Sequence changes in an antibody Fv designed against a nuclear transport factor 2 family protein

The starting design was an antibody Fv whose heavy and light chains lay across a largely helical face of its target, a nuclear transport factor 2 family protein from Acidobacteriota.

Target sequence: MSESDNTKVVESIFANFGRGDVPGVLAALAEDVEWLIPGPSIIPYAGLRRGHEEVAQFFMALGGAVEFEQFEPREFVAQGDTIIVLGFERGRVRATEKVFDNPWAMRFQLRRRRVVSFRSYEDTAAVAAAFSPQ

Starting design: VH: EVQLVESGGVLVKPGGSLKLSCAASGFTLSKYQMSWVRQTPEKRLEWVATIDNQEGDEYYTDDVKGRFTVSRDNARNNLFLQMSHLRSEDTGIYYCSRWWIFVGLEFWGRGTTLTVSS VL: DIQMTQSPTSLSVSVGETVTITCRISENIYYALAWYQQKEGKSPQLLVYAASKLEDGVPSRFSGSGSGTQYSLKINSLQSEDFGNYYCQHDLGPVHTFGGGTKVEIK

Here is the predicted structure of the unmutated complex.
């Protein structure tokens, strides 16, 4: 697979996420995908998920917990079968009404035009603080 | 505090045109995706159109493509539905609603009634 | 083309009874299903999202369940304020398809 082909797959994931198209996101993922969002348990959508069912549950948990005011993939870096996307998000936590600013990097590993591994790197302290009632 | 107030529904003859408005308050309309949903006389709910936040993409049910246009005026916090070539099956109560991704249509207006009849 | 079939079309029930409304979808929608209540003369209101999560302020006698292509809304010990119309809806992106509705009315 070319780096350009892999970049298009990852771009489609963000486009489908932005319109809430869960089947479209899952179609780009291997059936046994590993999907990791870091953070402490106060962040209800954090954790490791495996396979389409658990990834779908992640998106539902995210939507129920956070309203995004801004979600911007900004820079795509490709090396072989790995795509790194640098971006930014501003979210409001539904339960606390607190806002967080979260610069992030997302690592996608692909095989045969499917994501086999995803991991987010982000400011979990900022996100966790927004989920705190205090 | 979130309020959506639709207006502009009237009696129109088949083939006619009409523009519906939705006044939003309690939030900045440009930050949200907004939808039009209609309710038929038989009480069915039918999605009509969605416009994404800012000047984004417009989405329409097949039934209204080429006849209806959704738009907004961010400065006045208003959403619009421009309708043309109206048919009797367009009769119903038209609601505007704020969509919350992965959750649903969380806030609904009061509705405005359109009747298409000769 | 996602098809949604909601059943029953209507129910005639008494206060205190348990009601179940079912929504079948032609494709797996991965919990992207919402339930709405519409009381006579009012706008629809969101009850349940993500198949099983209650919107804030919704009484615990309401519950949603299901997965894949079949989902249900259950009202335990129905109260007088629960009469009205109920709709399921898949929430897959900017396109919103609704079920045909279920009228729940007093016997």
């Amino acid at each position: 697979m070319s780096e350009s082909d892999n970049t298009k797959v990852v771009e489609s994931i963000f486009a489908n996420f932005g319109r809430g198209d869960v089947p479209g996101v899952l179609a780009a993922l291997a059936e046994d995908v590993e999907w990791l969002i870091p953070g402490p348990s106060i962040i209800p959508y954090a954790g490791l998920r495996r396979g389409h069912e658990e990834v779908a549950q992640f998106f539902m948990a995210l939507g129920g917990a956070v309203e995004f005011e801004q979600f911007e993939p900004r820079e795509f870096v490709a090396q072989g079968d790995t795509i790194i996307v640098l971006g930014f998000e501003r979210g409001r936590v539904r339960a606390t009404e607190k806002v967080f600013d979260n610069p992030w990097a997302m690592r996608f590993q692909l095989r045969r035009r499917r994501v086999v591994s995803f991991r987010s790197y982000e400011d979990t302290a900022a996100v966790a603080a927004a989920f705190s009632p205090q | 505090e979130v309020q959506l107030v639709e207006s502009g529904g009237v009696l129109v003859k088949p083939g006619g045109s009409l523009k519906l408005s939705c006044a939003a308050s309690g939030f900045t309309l440009s930050k949200y995706q907004m939808s039009w949903v209609r309710q038929t006389p038989e009480k069915r709910l039918e999605w009509v159109a969605t416009i994404d936040n800012q000047e984004g993409d417009e989405y329409y049910t097949d039934d209204v493509k080429g006849r209806f246009t959704v738009s907004r005026d961010n400065a006045r916090n208003n959403l619009f539905l421009q309708m043309s070539h109206l048919r009797s099956e367009d009769t119903g109560i038209y609601y505007c609603s704020r969509w919350w991704i992965f959750v649903g249509l969380e806030f609904w207006g009061r509705g405005t009634t359109l009747t298409v009849s000769s | 083309d996602i098809q949604m079939t909601q059943s029953p079309t209507s129910l005639s029930v008494s206060v205190g009874e348990t009601v179940t409304i079912t929504c079948r979808i032609s494709e797996n929608i991965y919990y992207a299903l919402a339930w709405y209540q519409q009381k006579e003369g009012k706008s629809p209101q969101l009850l349940v999202y993500a198949a099983s999560k209650l919107e804030d302020g919704v009484p615990s006698r309401f519950s949603g369940s299901g997965s894949g292509t079949q989902y249900s809304l259950k009202i335990n010990s129905l109260q007088s304020e629960d009469f009205g119309n109920y709709y399921c809806q898949h929430d897959l992106g900017p396109v919103h398809t609704f079920g045909g509705g279920t009228k729940v009315e007093i016997k």

Binder residues carry the prefix H: or L:, target residues have none, and numbering is sequential along each chain. All structures and outcomes described here came from computational prediction of the interface, not from measurement.

In CDR-H3, H:F102 lay among F17, G20, V22, F59, M60 and G63, with H:W99 against R19 and H:I101 against G20. To one side, H:Y32 hydrogen-bonded to E67 and H:E106 paired with R94. The light chain covered P23, L26 and the helix running from E53 to G64. Each step altered the best design so far, called the parent sequence.

With L:G93S, the predicted association with the target deteriorated sharply. The CDR-L3 glycine had made a backbone hydrogen bond to G20, whereas serine only grazed G20 and D21, and H:F102 also lost G20. Glycine may have allowed a close approach that even a small side chain obstructed.

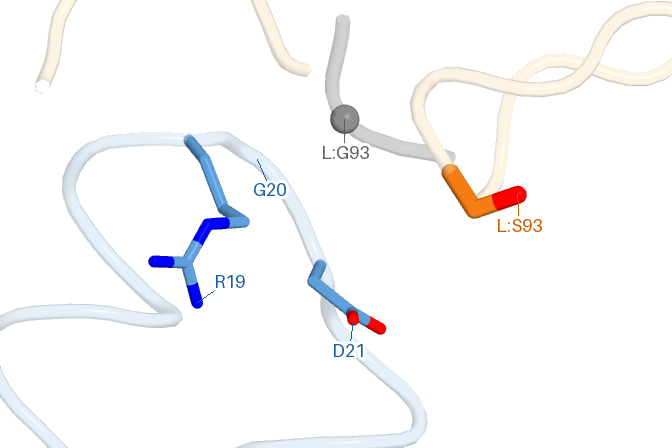
L:G93S beside target R19, G20 and D21, with the old side chain in gray, the new one in orange and target residues in blue. Dashes in these pictures mark polar contacts in a single prediction; the text follows the consensus of the predictions, so the two can differ.

H:R98F together with H:W99Y, both in CDR-H3, gave what was likely a poorer binder than the parent sequence. The arginine had brushed E67 and the tryptophan had rested on R19, but neither replacement kept a steady contact. The lost charge, the smaller ring or both could have been responsible.

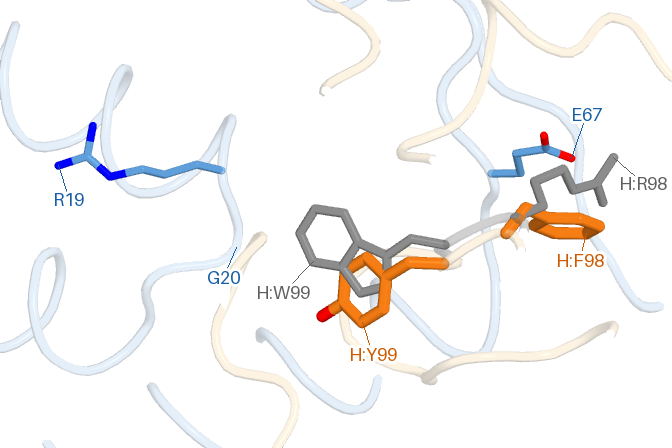
H:R98F and H:W99Y, shown with target R19, G20 and E67.

The binder bearing H:F102L was predicted to stick far worse than the parent sequence. No reliable pose emerged, so the leucine could not be placed. The phenylalanine had spanned the hydrophobic patch around F17, V22, F59 and M60, which suggested that this surface needed the breadth of a ring as well as nonpolar character.

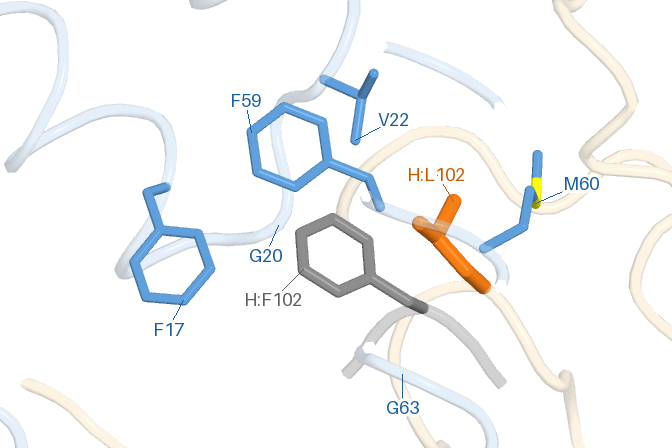
H:F102L among target F17, G20, V22, F59, M60 and G63.

Modelled binding under L:Y30R was severely impaired. The CDR-L1 tyrosine had lain against L26 and A56, and with arginine the complex could not be modelled with confidence. A flexible, charged side chain was presumably a poor partner for these nonpolar residues.

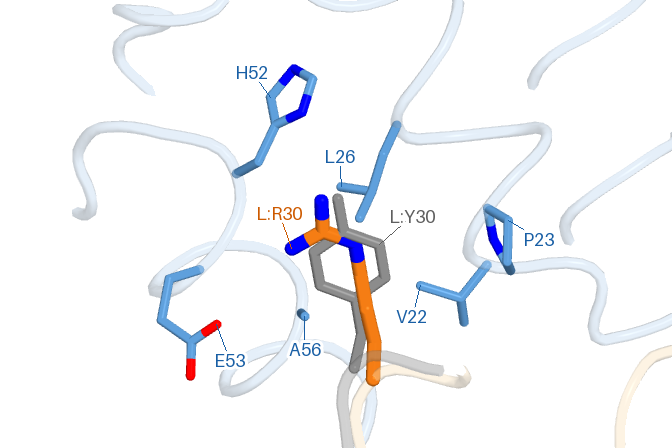
L:Y30R with target V22, P23, L26, H52, E53 and A56.

H:K31N yielded a binder expected to grip the target more firmly, and it became the parent sequence. In CDR-H1, lysine had only skimmed E69, and asparagine touched F68 and E69 just as lightly. The gain may have come through other residues: H:Y32 acquired a hydrogen bond to R92 and H:W100 one to the V66 backbone, although L:Y31 stopped packing on E53.

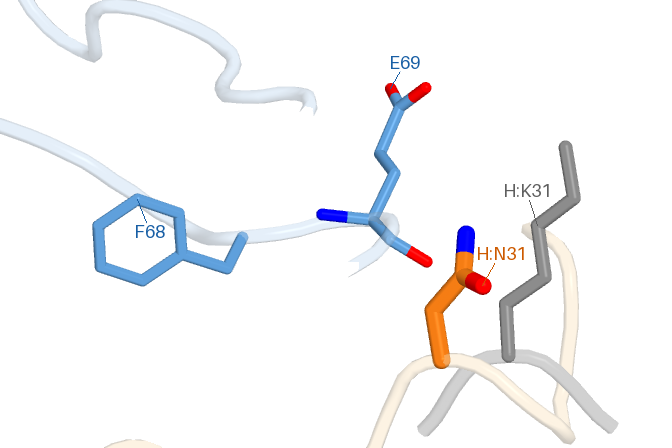
H:K31N near target F68 and E69.

With L:K53G, the computed association seemed to hold, and the parent sequence was retained. This CDR-L2 lysine had made only glancing contact with M60 and A61, and glycine made no steady contact. L:Y49 gained packing on G64, while H:Y32 lost R92 and L:L92 lost V22. The lysine apparently contributed little.

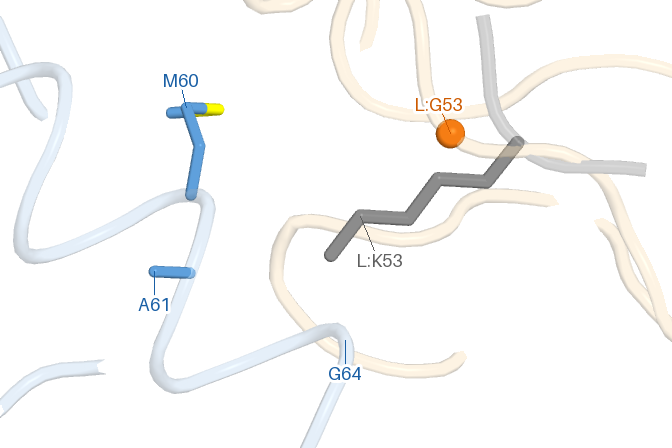
L:K53G with target M60, A61 and G64.

L:A50P made what was likely a much poorer binder than the parent sequence. Alanine at the start of CDR-L2 had sat against M60, whereas the proline variant had no dependable pose. Proline restricts the backbone and removes its amide hydrogen, so it may have distorted the loop.

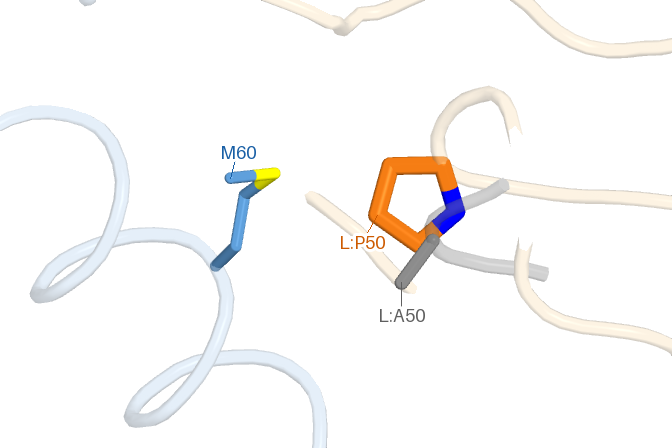
L:A50P beside target M60.

The binder bearing H:Y32F and L:A50T was predicted to adhere less well than the parent sequence. Phenylalanine still packed on E67 but lacked the hydroxyl that had bonded to E67 and R92, while threonine kept the contact with M60. H:W100 gained R94 but lost F68 and its bond to V66. The missing hydroxyl was a plausible cause, though a cost from the bulkier threonine could not be excluded.

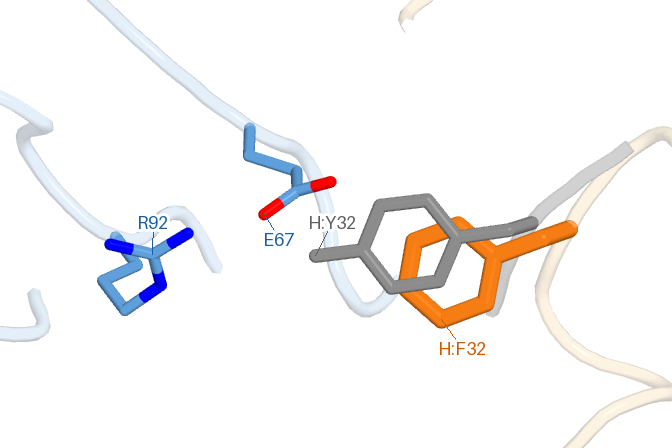
H:Y32F with target E67 and R92.

Predicted binding under H:Q33W was greatly weakened. In the parent sequence this CDR-H1 glutamine hydrogen-bonded to the R19 backbone, whereas tryptophan merely packed against R19. The salt bridge from H:R98 to E67 disappeared, and H:W100 again traded V66 and F68 for R94. The large ring seemed to have shifted the heavy chain's footing.

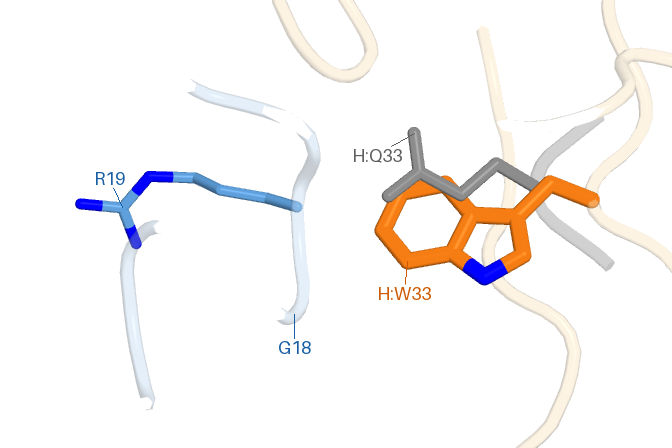
H:Q33W next to target G18 and R19.

H:I101L with L:L92F yielded a binder modelled to hold the target more firmly, and both changes were carried forward. Each new residue kept its predecessor's partners, G20 for the CDR-H3 leucine and V22 and P23 for the CDR-L3 phenylalanine. H:D57 gained a salt bridge to R19 and H:W99 packed on G20, while H:F102 left V22. The backbone bond from L:G93 to G20 also vanished, so it was evidently dispensable here. Better nonpolar fit may have helped, but neither change could be credited alone.

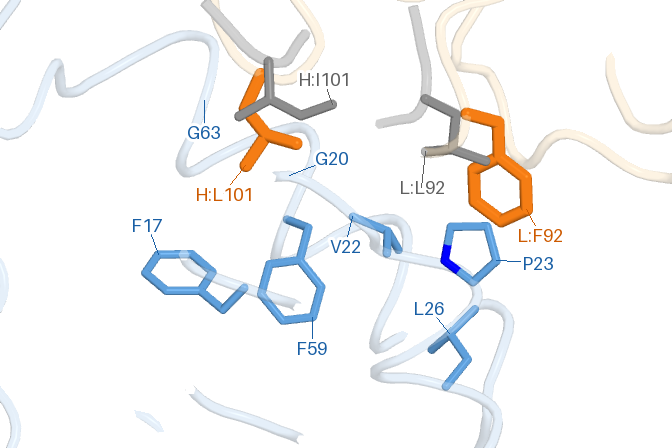
H:I101L and L:L92F with target F17, G20, V22, P23, L26, F59 and G63.

With H:L101S, the predicted association fell off steeply. Serine replaced the packing on G20 with a hydrogen bond to its backbone, and H:N53 gained one to G18, but H:Y59 lost its bond to R19 and H:W100 its bond to G63. New polar contacts apparently did not make up for removing a hydrophobic side chain, whether isoleucine or leucine, from this site.

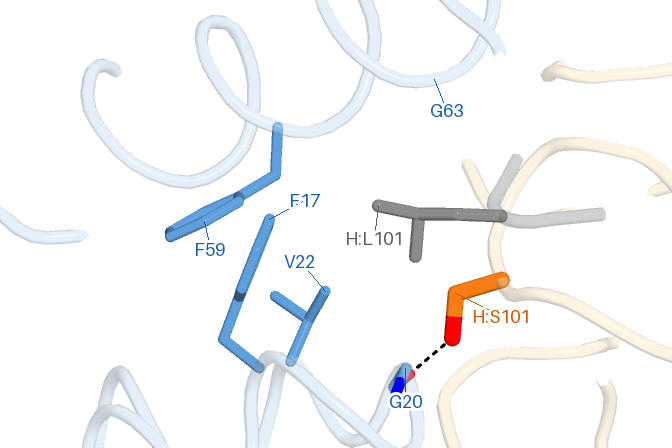
H:L101S among target F17, G20, V22, F59 and G63.

H:N53Y produced what was probably a far weaker binder than the parent sequence. Both residues at this CDR-H2 position scarcely reached G18. Although H:L101 and H:F102 gained packing, R19 lost its hydrogen bonds with H:Q33 and H:Y59 and its salt bridge with H:D57. The ring may have unsettled this polar network while adding little contact of its own.

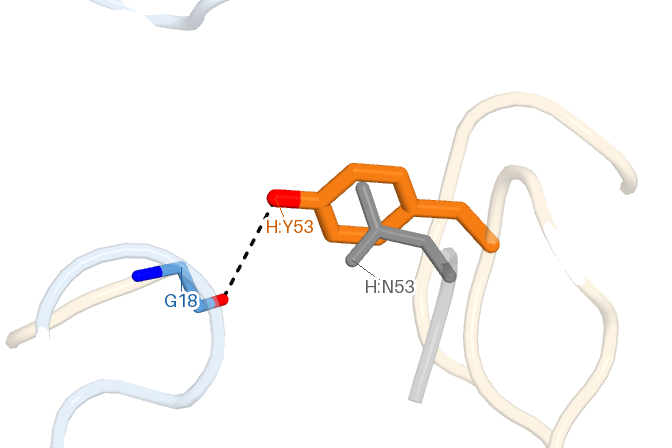
H:N53Y near target G18.

The binder bearing H:Q54Y was expected to stick better than the parent sequence, and took its place. Glutamine had only brushed G18, but tyrosine lay across A15, G18 and R19. Alanine and glycine leave a helix surface open to a flat ring, and this added packing probably outweighed the loss of the H:Y59 bond to R19 and the H:L101 contact with G20.

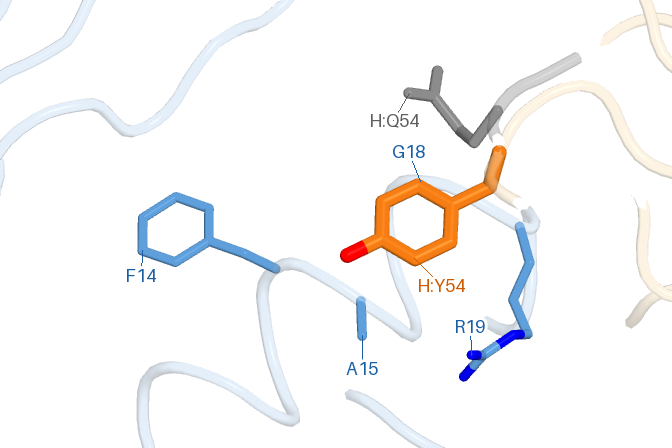
H:Q54Y with target F14, A15, G18 and R19.

Computed binding under H:E55W was badly impaired. The CDR-H2 glutamate had lightly touched R19. Tryptophan packed on A15 instead, and H:L101 gained G63, but H:Y54 lost R19. The indole may have competed with the adjacent tyrosine, and it also removed a negative charge near the arginine.

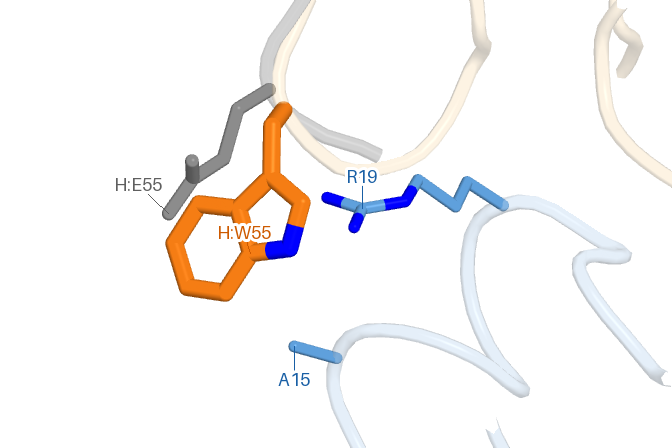
H:E55W with target A15 and R19.

H:D52S yielded a binder predicted to grip about as firmly as the parent sequence, which was kept. The CDR-H2 aspartate had packed on R19 without forming a salt bridge, and serine only grazed G18 and R19. That packing seemed to matter little, perhaps because H:D57 already supplied the countercharge.

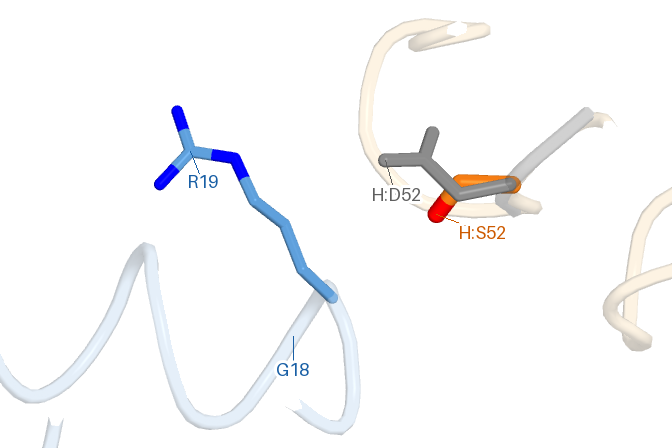
H:D52S near target G18 and R19.

With H:R98E, the modelled association worsened drastically. Arginine had formed a salt bridge with E67 despite lying near the like-charged R92. Glutamate found no steady partner, and L:Y30 gaining H52 did not compensate. Repulsion by E67 may have added to the cost of losing the arginine, which had also been removed in the poorer variant carrying H:R98F.

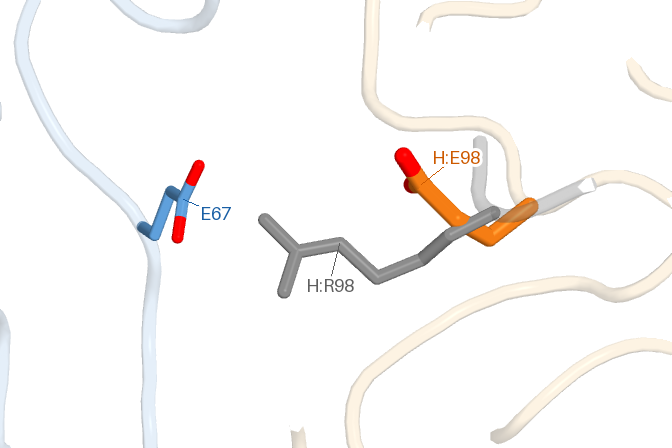
H:R98E beside target E67.

The best design overall carried H:K31N, H:Q54Y, H:I101L and L:L92F. It had a confidently modelled interface and was predicted to bind far better than the starting design.

Final design: VH: EVQLVESGGVLVKPGGSLKLSCAASGFTLSNYQMSWVRQTPEKRLEWVATIDNYEGDEYYTDDVKGRFTVSRDNARNNLFLQMSHLRSEDTGIYYCSRWWLFVGLEFWGRGTTLTVSS VL: DIQMTQSPTSLSVSVGETVTITCRISENIYYALAWYQQKEGKSPQLLVYAASKLEDGVPSRFSGSGSGTQYSLKINSLQSEDFGNYYCQHDFGPVHTFGGGTKVEIK

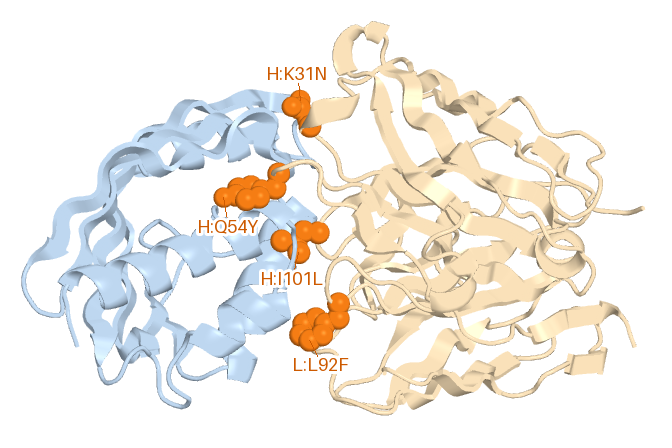
The final complex, with the target in pale blue, the binder in pale orange and side chains that differ from the start as orange spheres.

Taken together, the predictions favored a hydrophobic core against this target: phenylalanine at H:102 over F59 and M60, a nonpolar neighbor at H:101, tyrosine at L:30 against L26 and A56, and nonpolar packing from L:92 on V22 and P23. They also favored tyrosine at H:54 over A15, G18 and R19. The charged flanks were best served by complementary partners, with H:D57 on R19, H:E106 on R94, and H:R98 and probably the H:Y32 hydroxyl on E67, alongside asparagine at H:31 and backbone bonds from H:W100. L:53 and H:52 tolerated the smaller residues tried. The changes to avoid, by these predictions, were large aromatics at H:33, H:53 and H:55, serine in place of the L:93 glycine, proline at L:50, charge reversal at H:98, and smaller or more polar residues in the hydrophobic core.